# Refining a minibinder against a fungal peroxidase

The target is a peroxidase from the fungal group leotiomyceta, or possibly one domain of it. Its binding site is largely helical, with hydrophobic surfaces bordered by loops and charged side chains.

Target sequence: MRYEAEGGDPSNAGLQYGRAFLEPVKEKHPWITYSDLWTLAGVVAIKELGGPEVDWKPGRTDLVDDSKVPPRGRLPDGAQGADHLRFIFNRMGFNDQEIVALAGGHNLGRCHTDRSGFEGPWVNNPTRFSNQFFKLLLQLKWTPRKLANGMSQFVYEDPDAEEGDELLMMLPTDVALKTDPSFRQWVERYAEDKDLFFDHFAKAFAKLVELGIRRDEKDAILNTDNVKGGYISAPKKSNTPTGPPKKPKAPRARL

Starting binder sequence: MPDIDIDDFFDFIMFMFSDGSFGSFGRYSSSSSPSPSSFDDVVKDIEDPFRDLLEYDREHYFR

The predicted pose of the binder on its target:
């Protein structure tokens, strides 16, 4: 329909900032594909934040045809529940264990209303990779909260919070992990066993960044459109920003 | 520091976990070239500014 599928897709909100962070790296190393650069950056970031090492292998090519961009609605919608999570992730080859492990990535960062429409961090220390997401999901009381934009999420009504403080939050899909019996078993195990979570997350994330790729015994990609013996990189787009304007962050979350 | 902060990079990471698959990274290119640098060089060029960004954000936004 329109050629803004990637940039105009609500599921891709905020991707422009990651692209802007990585564009100087792409310019310095023009031989690397964007697909390899972005997935590698994810692996590096997880390790730098104290997370597990994730197996990563090169060889991804960039898409050159907008008609191959996935249709809107293939990505998880955080406002949905357990059936939706399975619908999306089972199609990608992930089972219940892997779905819950990947959701543990919510231990990092926060939602922004001007991006995803949800608001706030999941955990008190969102710059360190740990299993705290699972512990808080089980331990705290999560109360429905309607946001000014009409979206709904869950929040912890912290009795010590002052006016203007950010509250910890959970998505409807996060709460679904606690209420669904099969998902809940894995939430409980990851809350109790950080090493198990780290191992399962690393395996699930390695699988995620390998989706659609088949390799031979020497790790060469077998199902790419690349010419034989070639690694093809997209040229820099002139309209790619080199960095978004920095805005002051919201006041600190309660830590 | 650059105008990009750690929360902006977290949005990129969280997109990969919260909002779906990697099916829409970049556009294909028909060009290819031999590398004058290696993947280790790329990793270093990601790590160094990321560590600086993380240190800055921890001092100013998450403390």
């Amino acid at each position: 329909m329109r050629y803004e599928a990637e940039g105009g897709d609500p599921s891709n909100a905020g991707l422009q900032y990651g692209r802007a962070f990585l564009e100087p790296v792409k310019e310095k190393h023009p031989w690397i594909t964007y697909s390899d650069l972005w997935t590698l950056a994810g692996v590096v970031a997880i390790k730098e934040l104290g997370g597990p090492e994730v197996d990563w292998k090169p060889g991804r090519t960039d898409l050159v045809d907008d008609s191959k961009v996935p249709p809107r609605g293939r990505l998880p919608d955080g406002a949905q529940g357990a059936d939706h999570l399975r619908f999306i992730f089972n199609r990608m080859g992930f089972n219940d264990q892997e779905i819950v492990a990947l959701a543990g990535g919510h231990n990092l960062g926060r939602c922004h209303t001007d991006r995803s429409g949800f608001e706030g961090p999941w955990v008190n220390n969102p710059t360190r990779f740990s299993n705290q997401f699972f512990k808080l999901l089980l331990q705290l009381k999560w109360t429905p909260r309607k946001l000014a934009n009409g979206m709904s999420q869950f929040v912890y009504e912290d009795p010590d919070a002052e006016e203007g403080d950010e509250l910890l939050m959970m998505l409807p899909t996060d709460v679904a992990l606690k209420t669904d019996p099969s998902f809940r078993q894995w939430v409980e195990r990851y809350a109790e066993d950080k090493d198990l979570f780290f191992d399962h997350f690393a395996k699930a994330f390695a699988k995620l960044v390998e989706l659609g790729i088949r390799r031979d015994e020497k790790d060469a990609i077998l199902n790419t459109d690349n010419v034989k013996g070639g690694y093809i990189s997209a040229p820099k787009k002139s309209n790619t920003p080199t960095g978004p304007p920095k805005k002051p962050k919201a006041p600190r979350a309660r830590l | 520091m650059p105008d990009i902060d750690i929360d902006d990079f977290f949005d990129f990471i969280m997109f990969m976990f919260s909002d779906g698959s990697f099916g829409s990274f970049g556009r294909y290119s028909s060009s290819s070239s031999p590398s004058p640098s290696s993947f280790d060089d790329v990793v270093k060029d990601i790590e160094d500014p990321f560590r600086d960004l993380l240190e800055y954000d921890r001092e100013h936004y998450f403390r």

The 63-residue binder has two helices joined by a long loop. The first lies against target Leu22, Trp38 and Phe205, and the second against target Trp31, Leu40 and Val44. All structures and outcomes here are computational predictions of the interface, not measurements. Each trial applies several swaps to the template, the best design so far.

## Trial 1

With F12L, M14Y and F15Y, predicted binding is about unchanged, so the template stays. Binder Leu12 keeps target Leu22 and Trp38 but loses Leu15 and Gly18. Binder Tyr14 only grazes target His106, while position 15 moves from target Leu75 to Asn12 and Leu15. Losses and gains may cancel.

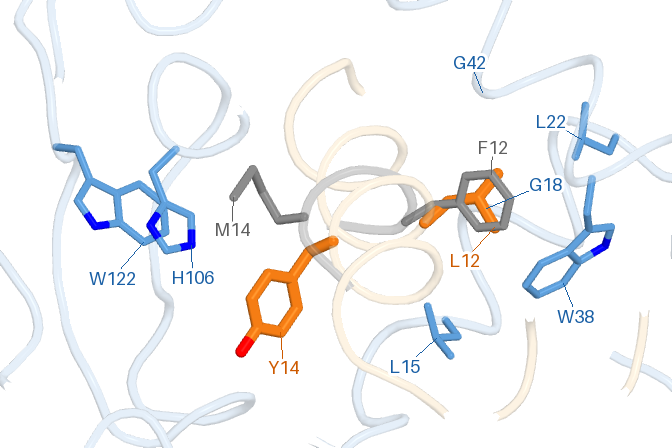
F12L and M14Y, with old side chains gray, new ones orange, and target residues including Leu22, Trp38 and His106 blue. These views use one predicted model apiece and draw its polar contacts as dashes; the text follows the consensus of the predictions, so the two can differ.

## Trial 2

S37I, F62I and R63V come out about level and are dropped. Binder Ile37 trades serine's hydrogen bonds to target His29 and Trp31 for nonpolar contact with Trp31. Position 62 lets go of target Arg110, Pro126 and Thr127, suggesting that the binder's tail contributes little.

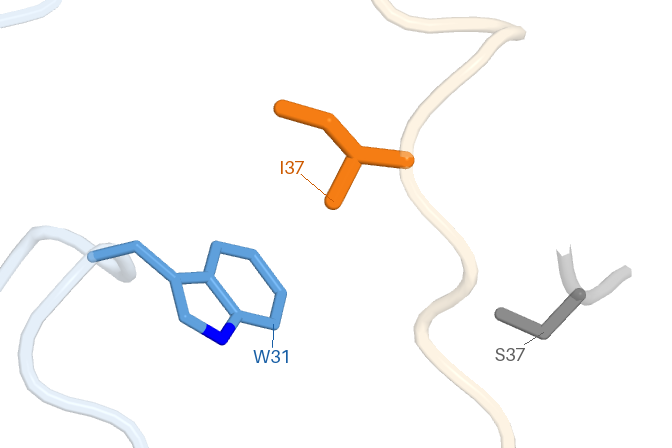
S37I beside target Trp31, with the old binder overlaid on the new pose.

## Trial 3

The calculation strongly disfavors V42Q with R51K. In the template, binder Val42 nestles among target His29, Trp31, Ile32 and Leu40, and binder Arg51 forms a salt bridge with target Glu48. The variant cannot be placed reliably. Since lysine preserves the charge, putting polar glutamine in a largely hydrophobic niche is the likelier cause.

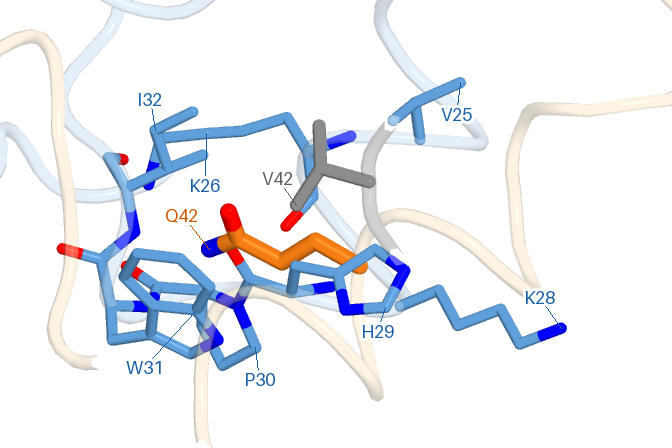
V42Q overlaid on the template's pose, near target His29, Trp31 and Ile32.

## Trial 4

D19S and Y61V make little difference to the prediction and are not kept. Neither original residue has a steady partner, and binder Ser19 merely brushes target Pro70, Arg74 and Leu75.

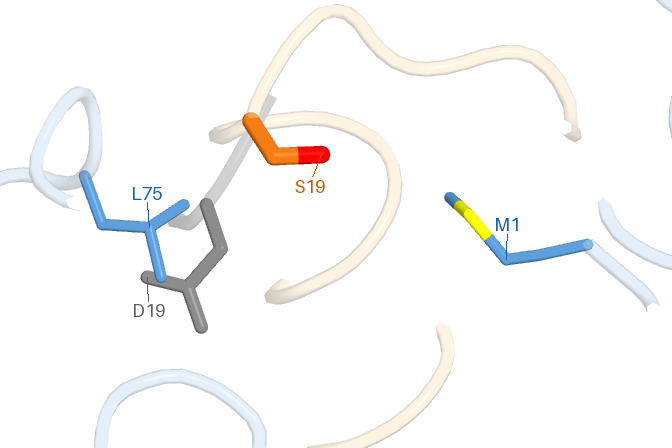
D19S near target Met1 and Leu75, with the old binder overlaid on the new pose.

## Trial 5

F25E, Y28G, S29G and F62N are neither favored nor disfavored, so the template stands. Removing three binder rings gives up their contacts with target Trp38, Val64 and the Thr127 region, leaving only glancing replacements. These loop aromatics appear dispensable.

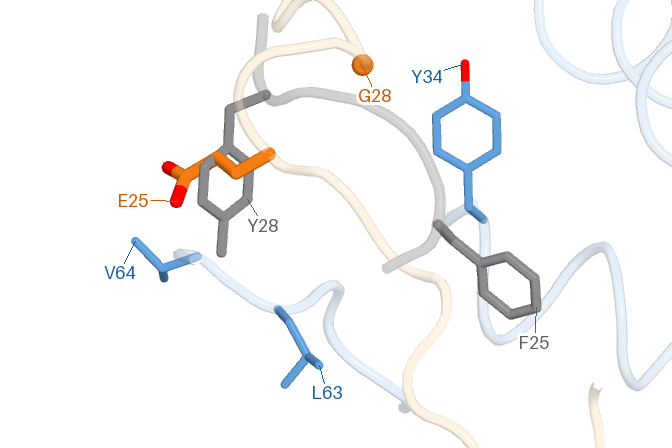
F25E and Y28G near target Tyr34, Leu63 and Val64, with the old binder overlaid on the new pose.

## Trial 6

Predicted binding holds roughly steady with D5L and G23V, and neither is adopted. Binder position 5 still lacks a partner. Binder Val23 rests against target Ile213, whereas glycine only skimmed target Leu63, but this brings no evident benefit.

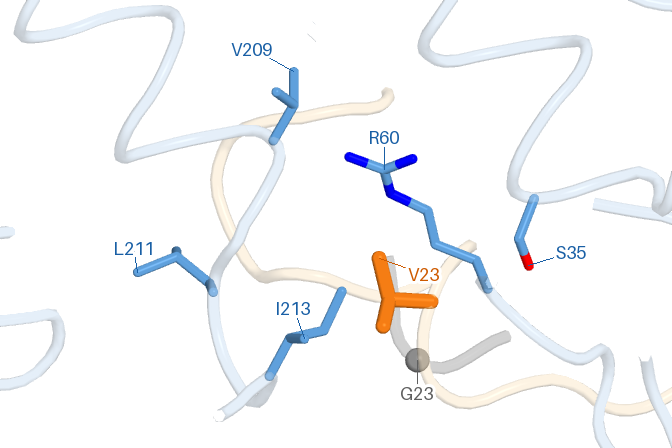
G23V near target Leu211 and Ile213, with the old binder overlaid on the new pose.

## Trial 7

Y28G, S29G, F39W and F50V roughly tie with the template and are set aside. The binder's larger Trp39 adds target Asp36 and Leu40 to its contacts, while its smaller Val50 loses target Ala45 and Leu49. One change may offset the other.

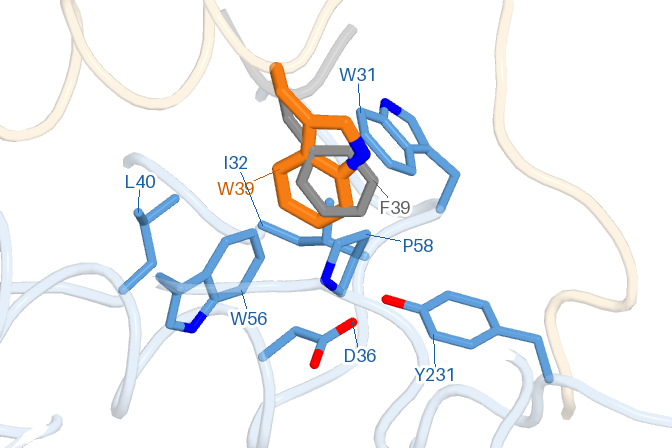
F39W among target Trp31, Asp36, Leu40 and Trp56.

## Trial 8

F25A, Y28G and F39L leave the prediction much the same, and the template remains. Binder Leu39 still meets target Trp31, Trp56 and Pro58, exchanging Ile32 for Lys236, so this pocket seems not to require a ring. Trimming the binder's loop is again tolerated.

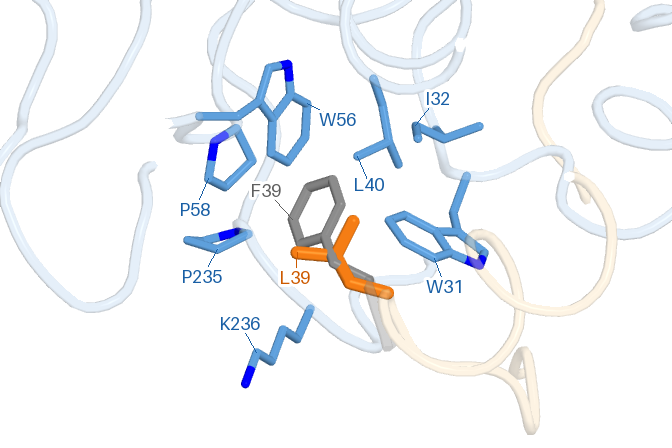
F39L among target Trp31, Trp56, Pro58 and Lys236.

## Trial 9

F10L, S31A, F39W and F50L come out ahead in the prediction, and all four enter the template. Binder Trp39 keeps phenylalanine's partners and adds target Leu40. Binder Leu50 retains target Ala45 and Glu48 but releases Phe21 and Leu49. As the pose shifts, binder Leu10 trades target Leu108 for Leu49, while binder Ala31 has no steady contact.

The hydrophobic side chains may fit better as a set. No single swap can take the credit, and F39W brings no net gain in trial 7.

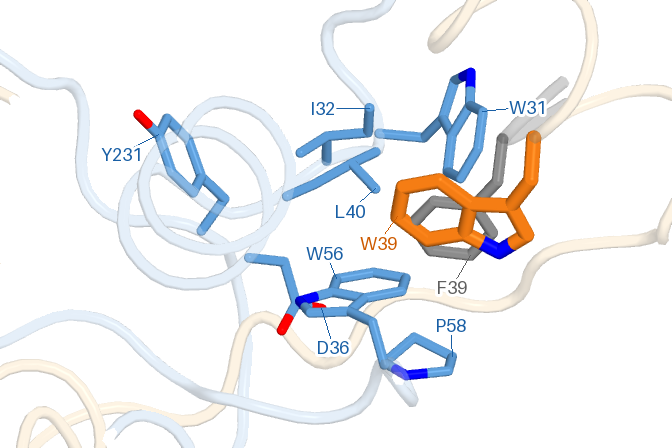
F39W among target Trp31, Ile32, Leu40, Trp56 and Pro58.

## Trial 10

F12Y and R27T run about even with the new template and are not retained. Binder Tyr12 adds a hydrogen bond to the backbone of target Trp38. Binder position 27 escapes the like charge of target Lys68 and bonds, backbone to backbone, with target Leu63. These contacts alone do not explain the lack of gain.

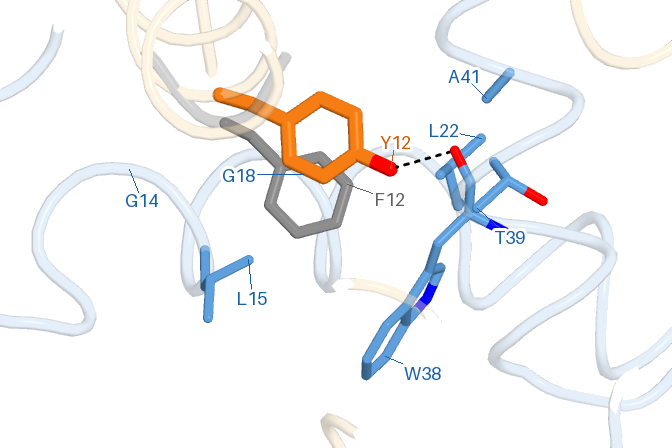
F12Y near target Leu15, Gly18, Leu22 and Trp38.

## Trial 11

With F9Y, F17R, S30H and I46E, predicted binding is far weaker. No dependable pose emerges, but the template offers clues. Binder Phe17 lies against target Ile46 and Phe205, and the binder's own Ile46 sits among target Leu22, Val25, Leu37 and Leu40. Burying charges in either patch is probably costly.

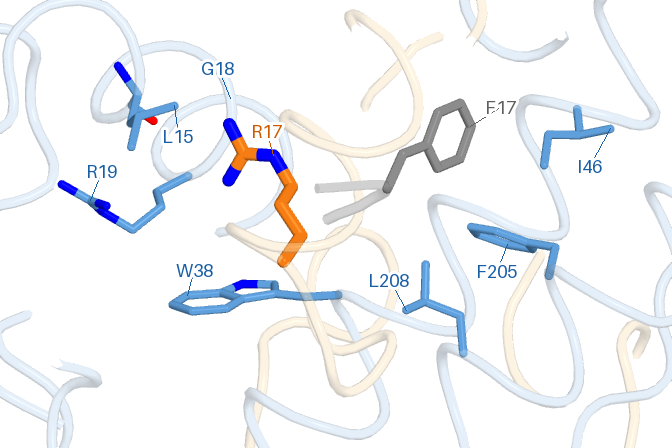
F17R overlaid on the template's pose, near target Ile46, Phe205 and Leu208.

## Trial 12

Pairing F12Y with A31D produces no clear predicted change, so neither carries forward. Binder Asp31 finds no partner, and binder Tyr12 again bonds to the backbone of target Trp38. That bond may only repay the cost of stripping water from the hydroxyl.

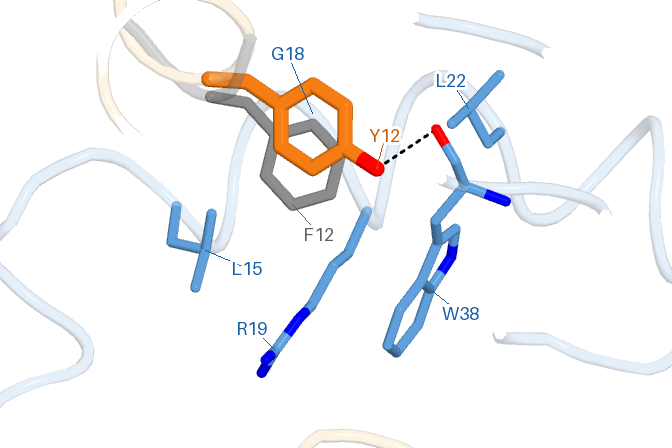
F12Y near target Leu15, Arg19, Leu22 and Trp38.

## Trial 13

Y28V, S33I and L50N come out far behind in the prediction. The variant's placement is uncertain. Binder Tyr28, which contacts target Val64, is replaceable in earlier trials, and binder Ser33 hardly reaches the target. Suspicion falls on binder Asn50, a polar residue where leucine covers target Ala45 and Glu48.

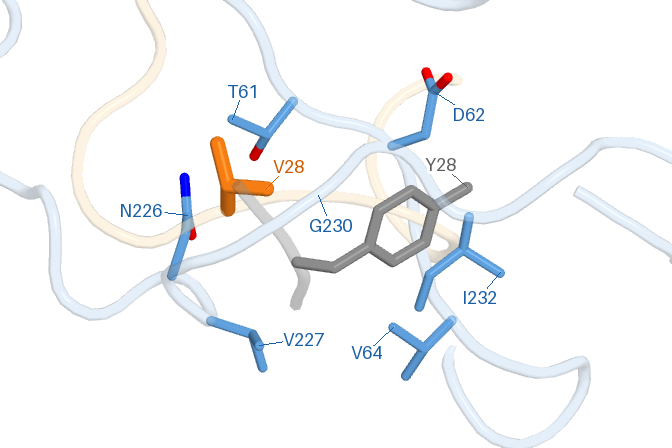
Y28V overlaid on the template's pose, near target Thr61, Val64 and Val227.

## Trial 14

F9I, F17Q, G23P and D45R are heavily disfavored by the calculation. Without a trustworthy pose, several causes remain plausible. The binder loses its rings against target Phe21 and Phe205, and proline constrains its loop. Reversing the charge of binder Asp45 could also turn a salt bridge with target Lys28 into repulsion.

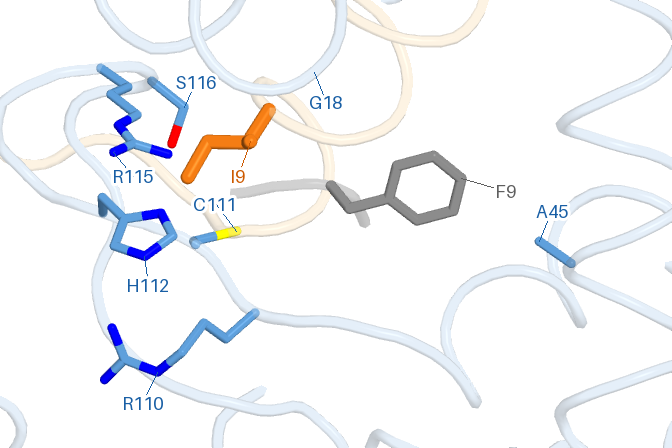
F9I overlaid on the template's pose, near target Gly18, Ala45 and Arg110.

## Trial 15

With M14Q and F15R, predicted binding is stronger, and both swaps join the template. Where methionine simply touched target Gly105 and His106, binder Gln14 hydrogen-bonds to the backbone of target Gly105 and Leu108. Binder Arg15 preserves contact with target Leu15 and Leu75 while bonding to target Asn12 and the Ser11 backbone. Long side chains with polar tips seem to suit this region, though their separate contributions are unknown.

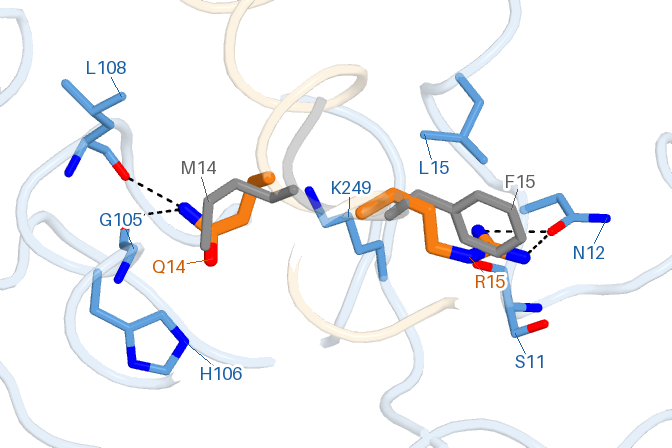
M14Q and F15R near target Ser11, Asn12, Gly105 and Leu108.

## Trial 16

P34A, S38E and D40E are favored by the calculation and are kept. Their own contacts hardly explain why: binder Ala34 stays against target Trp31, binder Glu38 loosens contact with that ring, and binder Glu40 has no partner. Removing proline may let the loop resettle, since binder Ser29 gains a hydrogen bond to the backbone of target Asp62 and binder Ser32 now meets target Trp31 and Ile32.

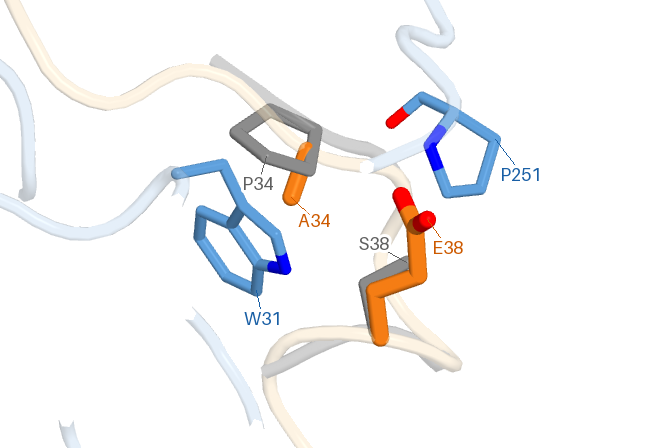
P34A and S38E near target Trp31 and Pro251.

## The final design

The best design overall carries F10L, M14Q, F15R, S31A, P34A, S38E, F39W, D40E and F50L. Its predicted binding is far stronger than the starting design's, and its interface is modelled with confidence.

Final sequence: MPDIDIDDFLDFIQRMFSDGSFGSFGRYSSASSASPSEWEDVVKDIEDPLRDLLEYDREHYFR

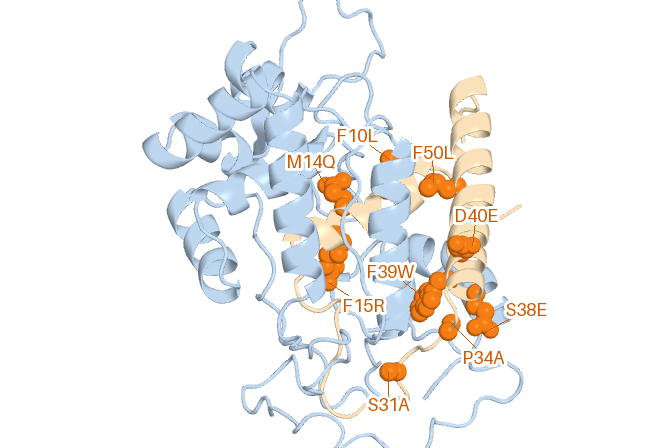
The final complex, with the target pale blue, the binder pale orange and the changed side chains as orange spheres.

## What this target wants

The predictions favor hydrophobic faces on both binder helices: Phe9, Phe12 and Phe17 on the first, and Trp39, Val42, Ile46 and Leu50 on the second. Size has some latitude at positions 12, 39 and 50, and the loop aromatics at 25, 28 and 62 seem optional.

Around this core, the favored design pairs binder Asp7, Asp11, Asp45 and Arg51 with target Arg110, Arg115, Lys28 and Glu48, respectively. It also has long, polar-tipped side chains at 14 and 15, although only Gln14 retains a hydrogen bond in the final model.

Because swaps come in groups, blame for any one is an inference. Still, every large predicted loss includes a polar or charged residue at binder position 17, 42, 46 or 50, so the predictions favor keeping those positions hydrophobic.